The target is Skp from Chromatiaceae, a periplasmic chaperone for outer membrane proteins. The site is a helical surface where hydrophobic side chains lie among glutamines and charged residues, and the binder is a 66-residue helical miniprotein.

Target sequence: MNRLFSIRALLILTALAAATPTLASEIGYVDMQRVLEDSDLGKAAQANLQERFGDEQRAFAQEEAEIRQLQQTLERDRPLMSTAQVEKTEQEIQTRIEQFEEEFAKIQQQLARAQQQEGQKILQPARDAVISVAKQRKLDAVFEANQSGVVYLDDGGDITDAVINAMNADTN

Starting binder sequence: GVPIRLWFDLMKLRRQARLAQKAGDKEGAARAIREYKEVLEKNAGKFEDFADYEAFKEILEELEAG

Co-folded model of the target and the binder:
């Protein structure tokens, strides 16, 4: 009686081991912001934006500092200035602020377009790397970590580093 | 140095906060200041030197003071 039970228990254990989860969905996720920031292509895109807009950034920082210094000088020297001198200095400050704001808005729009264009160049290599990693790891699906609405993902599902590594291998 | 996108993002939020303050839009100002703080703190590691980070932190303090 007990030996037949033991044989059936062994067969159940064997059947359980043979019933590997073929229905288990293997899900990965990727942080595309990290791919854009940390990949060689992403770093090259950032360097391109720095080259294109670095002079404007420095010019804006300098102009802001000069306007601030004019404002501080006006406040300090106002008691020693004529009404005409104060009005002239105030008008200079206002004119420089207006020109600064106009140019800043223009460059910010150009930067936003350039960032979108650089991002578009990375999308196909990134997708190809995700597909390659997913196939290598036999994943059924890969979600974008920040835009999928997923509230929990297992740590083992994060393929971001593998995607970055695959991208960098293809561009080198 | 400060990364180009981070610099422009922070300066945009500063402008939004100042415009809202000038217009008397206290809720809009508070929202822009909160967003400035979040962007600054989330990206603290991207500042190449301490002086750059401190300059943007000083701007935050000025905005919070009104």
């Amino acid at each position: 009686m007990n030996r037949l039970f033991s044989i059936r228990a062994l067969l159940i254990l064997t059947a359980l081991a043979a019933a590997t989860p073929t229905l288990a969905s293997e899900i990965g996720y990727v942080d595309m912001q990290r791919v854009l920031e940390d990949s060689d292509l992403g770093k090259a895109a950032q360097a391109n934006l720095q080259e294109r807009f670095g002079d404007e950034q420095r010019a804006f920082a300098q102009e802001e500092a000069e306007i601030r210094q004019l404002q501080q000088t006006l406040e300090r020297d106002r008691p020693l200035m004529s009404t005409a001198q104060v009005e002239k200095t105030e008008q200079e400050i206002q004119t420089r602020i207006e020109q600064f704001e106009e140019e800043f808005a223009k460059i910010q729009q150009q930067l936003a377009r350039a960032q979108q264009q650089e991002g578009q160049k990375i999308l196909q290599p990134a997708r190809d790397a995700v597909i390659s990693v997913a196939k290598q790891r036999k994943l059924d699906a890969v979600f974008e970590a920040n835009q999928s609405g997923v509230v929990y993902l297992d740590d083992g599902g994060d393929i971001t580093d593998a995607v970055i590594n695959a991208m960098n291998a293809d561009t080198n | 140095g400060v990364p180009i996108r981070l610099w422009f993002d922070l300066m945009k939020l500063r402008r939004q906060a100042r415009l809202a303050q000038k217009a008397g839009d206290k809720e809009g100002a508070a929202r822009a200041i909160r967003e400035y703080k979040e962007v600054l703190e989330k990206n603290a590691g991207k500042f190449e030197d301490f002086a750059d980070y401190e300059a943007f932190k000083e701007i935050l303090e000025e905005l919070e003071a009104g």

The starting design meets the target mainly through its first helix. Each variant is made from, and compared with, the best design so far, called the parent. All structures and binding outcomes here come from computation, and none has been measured.

## Variant 1: W7T and R15Y

Problem: What happens when the binder's first helix takes both W7T and R15Y?

Solution: The modelled interface deteriorates sharply, and the parent stays. In the parent, W7 rests against target Q57, F60, A61 and F104, while binder R15 touches target F104 and forms a salt bridge with E101. The variant cannot be placed reliably on the target. Losing the large ring or the charge pair could explain this, but their effects cannot be separated.

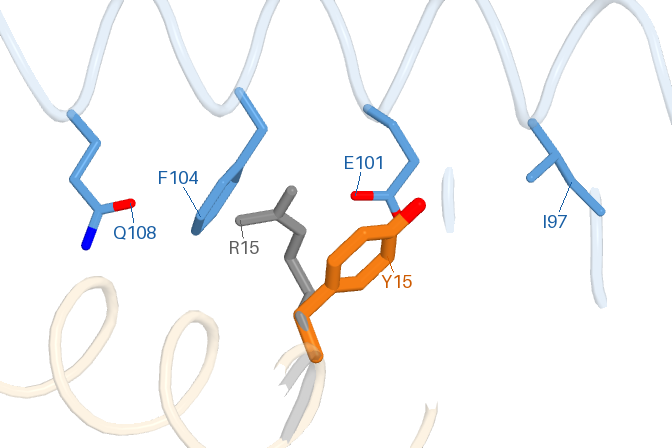
R15Y is overlaid on the parent's pose, with the old side chain gray, the new one orange, and target I97, E101, F104 and Q108 blue. These views use one predicted model apiece and draw its polar contacts as dashes; only those that persist from model to model count as bonds in the text.

## Variant 2: R5L

Problem: How does R5L, a charged-to-hydrophobic substitution in the first helix, fare?

Solution: It is predicted to improve binding and is carried forward. The arginine hydrogen-bonds to target Q115. Leucine gives up that bond but still touches Q115 and adds target L49 and L111, suggesting that this spot suits a nonpolar side chain. Elsewhere, binder E62 gains a salt bridge with target R68, which may contribute.

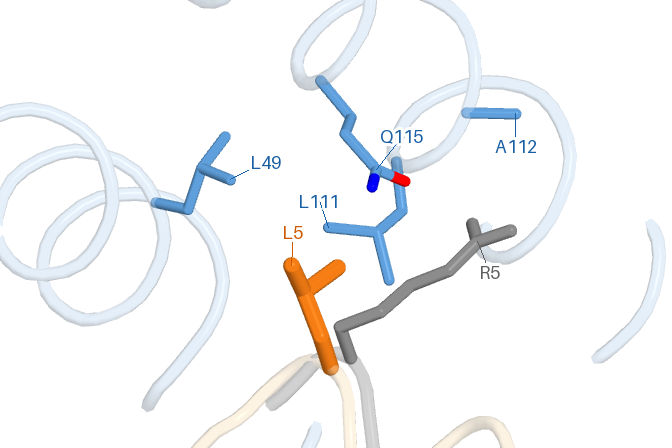
R5L is shown with target L49, L111, A112 and Q115.

## Variant 3: K12R

Problem: Does K12R, which keeps a positive charge in the first helix, make a difference?

Solution: Predicted binding is about the same, so the parent keeps lysine. Both side chains lie against target Q108, and arginine's broader charged tip finds no new partner.

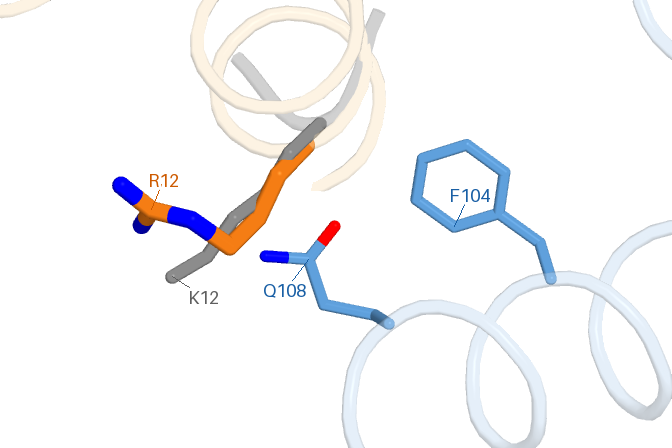
K12R appears beside target F104 and Q108.

## Variant 4: K12M

Problem: What if K12M removes that charge?

Solution: The modelled interaction holds steady, and the substitution is not kept. Where lysine leans on target Q108, methionine only grazes it and F104. Neither the charge nor that contact seems to count for much.

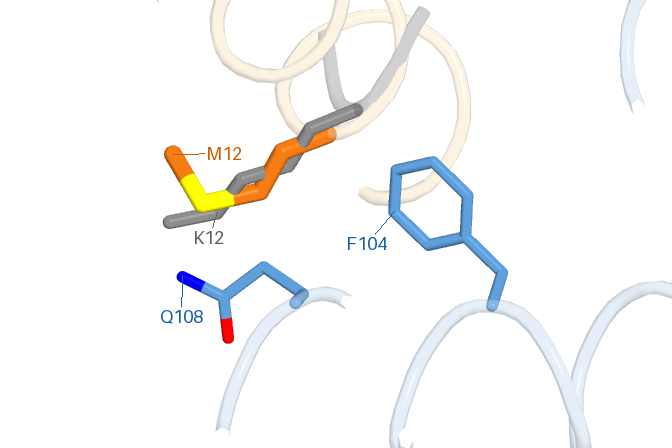
K12M is drawn with target F104 and Q108.

## Variant 5: I4L

Problem: What comes of I4L, which moves a side-chain branch near the start of the first helix?

Solution: The modelled interface improves, and this variant becomes the parent. Both isomers sit against target L49, Q50, F53 and Q57, although leucine lacks isoleucine's backbone hydrogen bond to Q50. Binder R15 also picks up contact with target F104. Leucine may fit the same patch more comfortably, or help through its greater preference for helices, but the contacts do not settle the reason.

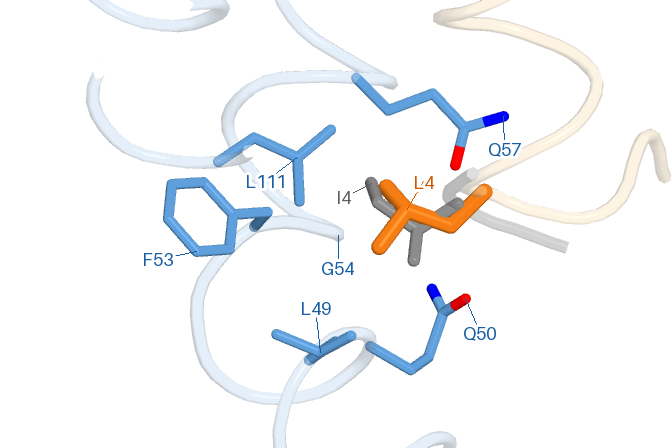
I4L is shown among target L49, Q50, F53, G54, Q57 and L111.

## Variant 6: V2E

Problem: How does the binder's opening loop respond to V2E?

Solution: The variant is expected to be a weaker binder and is set aside. Valine makes a backbone hydrogen bond to target Q57, whereas glutamate hardly reaches that residue. The lost bond and the added negative charge are both possible causes, and this comparison cannot distinguish them.

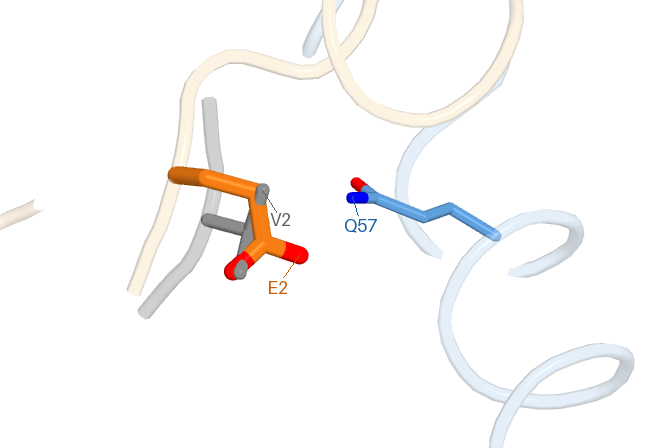
V2E appears next to target Q57.

## Variant 7: L4Q and F8T

Problem: What follows when L4Q and F8T put polar side chains on the first helix?

Solution: The modelled interaction gets much weaker, and neither substitution is kept. In the parent, L4 covers the patch around target L49 and F53, and binder F8 nestles among target Q57, F60, F104, I107 and L111. No dependable bound arrangement emerges for the variant. Polar groups are costly to bury against such greasy surfaces, a likely explanation, though each substitution's share is unknown.

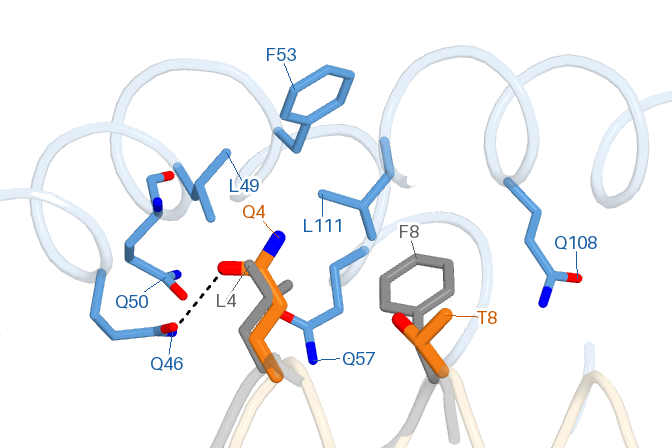
L4Q and F8T are shown with target residues including L49, Q50, F53, Q57 and L111.

## Variant 8: F8N

Problem: What does F8N, an amide in place of an aromatic ring, do by itself?

Solution: It is predicted to impair binding, so phenylalanine stays. Asparagine hydrogen-bonds to target Q108, but of the ring's partners it retains only L111. Binder W7 also loses target A61, while binder L4 gains a backbone hydrogen bond to target Q50. The new bonds apparently cannot repay the lost hydrophobic packing.

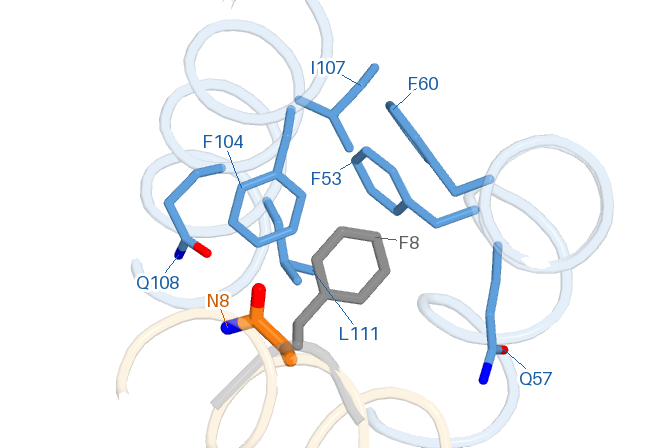
F8N is drawn amid target residues including F60, F104, I107, Q108 and L111.

## Variant 9: E62W

Problem: Over on the binder's third helix, what is the effect of E62W?

Solution: The modelled interface deteriorates greatly, and the parent stands. Glutamate forms a salt bridge with target R68, whereas tryptophan finds no lasting contact. Binder W7 and K12 also lose their packing against target F104, so the charge pair may help hold the whole binder in position.

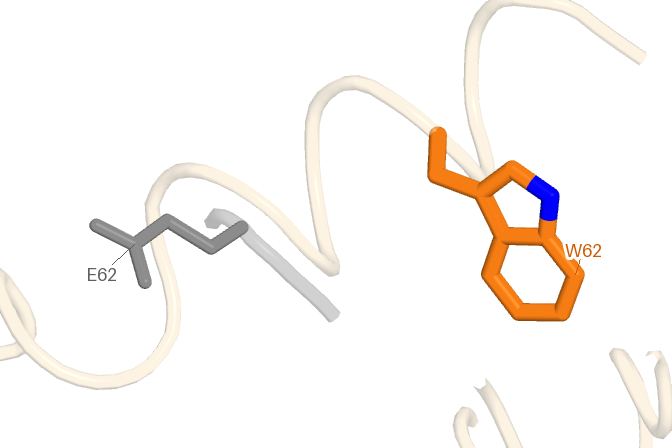
E62W is shown with the parent laid onto the variant's pose and no target residue near enough to draw.

## Variant 10: P3H and K46F

Problem: How do P3H in the opening loop and K46F in the second helix fare together?

Solution: The pair is predicted to impair binding and is dropped. Proline and histidine both merely brush target Q57. Lysine has a faint contact with target E37 that phenylalanine does not maintain. These small differences explain little, though a looser loop or a lost charge attraction could be involved.

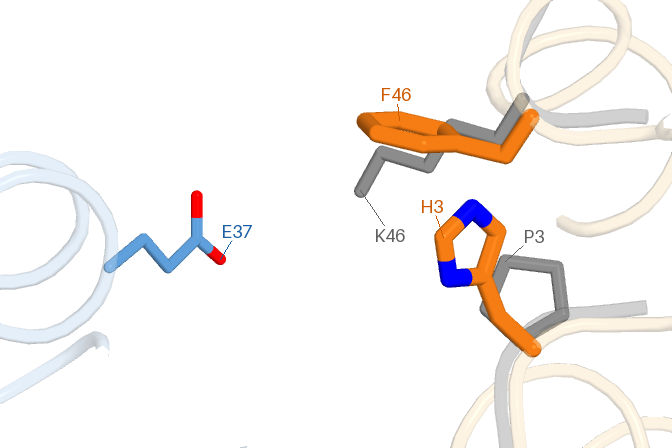
P3H and K46F are pictured with target E37.

## Variant 11: K46R

Problem: What about K46R, which keeps that second-helix position positive?

Solution: Expected binding is essentially unchanged, and lysine remains. Arginine makes no persistent contact with the target, which suggests that lysine's light touch on target E37 is dispensable.

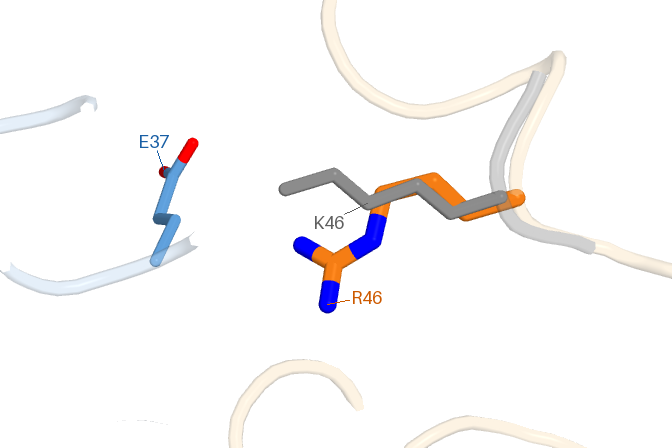
K46R is shown with target E37.

## Variant 12: K12R with L4 in place

Problem: How does K12R behave now that the parent carries I4L?

Solution: Once again the modelled interface is about as good as before, and the parent is retained. Lysine and arginine each rest against target F104 and Q108, so they appear to do the same job.

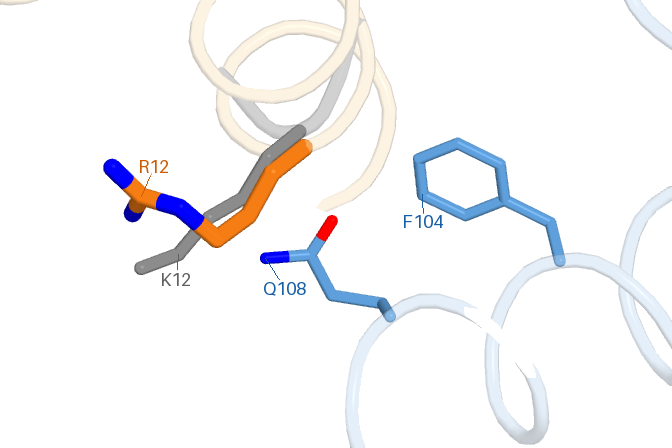
K12R is seen alongside target F104 and Q108.

## Variant 13: R15I and L19K

Problem: Farther along the first helix, what do R15I and L19K do together?

Solution: The modelled interaction gets stronger, and both substitutions are carried forward. Isoleucine loses arginine's salt bridge with target E101 but stays packed against E101 and F104. At binder position 19, leucine has no stable target contact, while lysine just reaches E101. Binder R14 also gains packing against target E64.

Isoleucine may suit the neighboring aromatic ring while lysine keeps a positive charge near the glutamate. Neither substitution is tried alone, so the credit belongs to the pair.

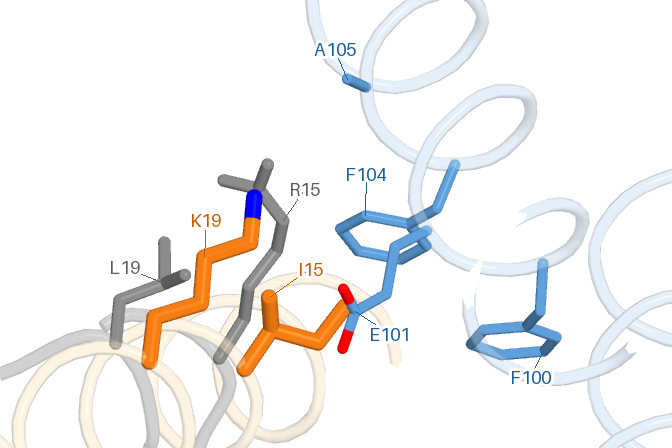
R15I and L19K are drawn with target F100, E101, F104 and A105.

## Variant 14: F8I

Problem: How does F8I, which keeps the position hydrophobic, compare with the parent?

Solution: This variant is expected to be a weaker binder and is not adopted. Isoleucine holds on to target F104 and L111 but misses Q57, F60 and I107. Binder L5 and W7 also lose target Q115 and A61, respectively. Taken with F8N, this suggests that the ring's size and shape matter as well as its hydrophobicity.

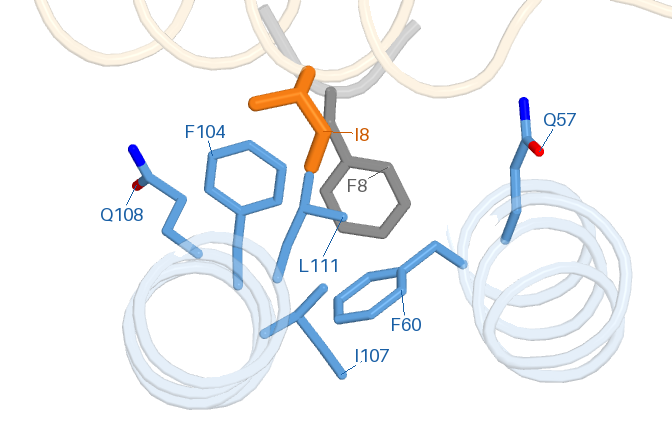
F8I is shown among target Q57, F60, F104, I107, Q108 and L111.

## Variant 15: E58D

Problem: Does shortening an acidic side chain in the third helix with E58D change anything?

Solution: The modelled interaction stays level, and glutamate is kept. Neither residue is in sustained contact with the target, and the charge is preserved, so there is probably little for the interface to sense.

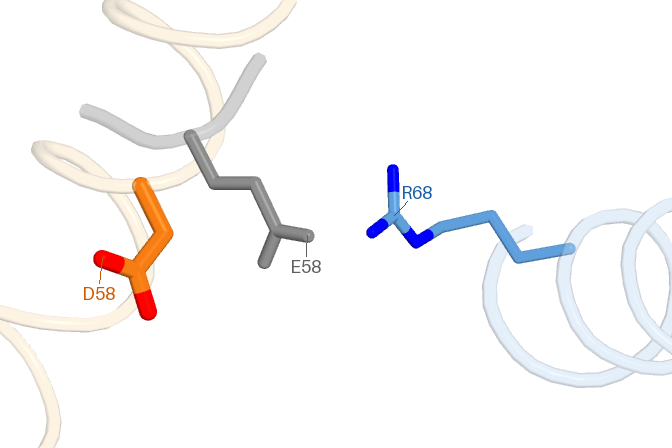
E58D is pictured with target R68.

## Variant 16: V2M

Problem: Back in the opening loop, what does V2M do?

Solution: Predicted binding hardly moves, and valine stays. Methionine loses the backbone hydrogen bond to target Q57 and only skims that residue, just as glutamate does. The lost bond alone is therefore unlikely to explain V2E, and glutamate's charge or polarity becomes the more plausible cause.

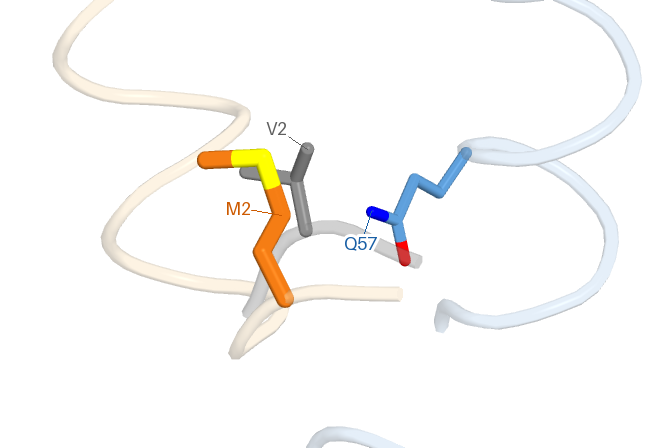
V2M appears beside target Q57.

## What this target wants

The best design carries I4L, R5L, R15I and L19K. It is expected to be a much stronger binder than the starting design, and its interface is predicted with confidence.

Final binder sequence: GVPLLLWFDLMKLRIQARKAQKAGDKEGAARAIREYKEVLEKNAGKFEDFADYEAFKEILEELEAG

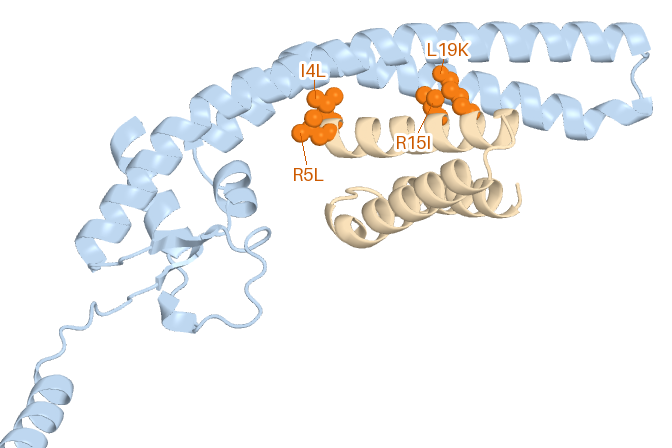
The final complex shows the target in pale blue and the binder in pale orange, with side chains that differ from the start as orange spheres.

The predictions favor a first helix with a broad hydrophobic face. Leucines at binder positions 4 and 5 cover the region around target L49, F53 and L111. Binder W7 and F8 set aromatic rings against target F60 and F104, and binder M11 extends the patch to target F100. The case for F8 is the most direct, since W7 is changed only as part of a pair.

Around that face, the predictions favor binder I15 together with K19 near target E101, and an acidic residue at binder position 62 opposite target R68. Binder R14 pairs with target E64, though it is never varied. Position 2 of the binder accepts valine or methionine, position 12 accepts lysine, arginine or methionine, and positions 46 and 58 tolerate like-charged substitutions.

The changes to avoid, on these predictions, are smaller or polar side chains at binder position 8, glutamate at position 2 and a bulky neutral residue at position 62, along with the pairs W7T with R15Y, L4Q with F8T, and P3H with K46F.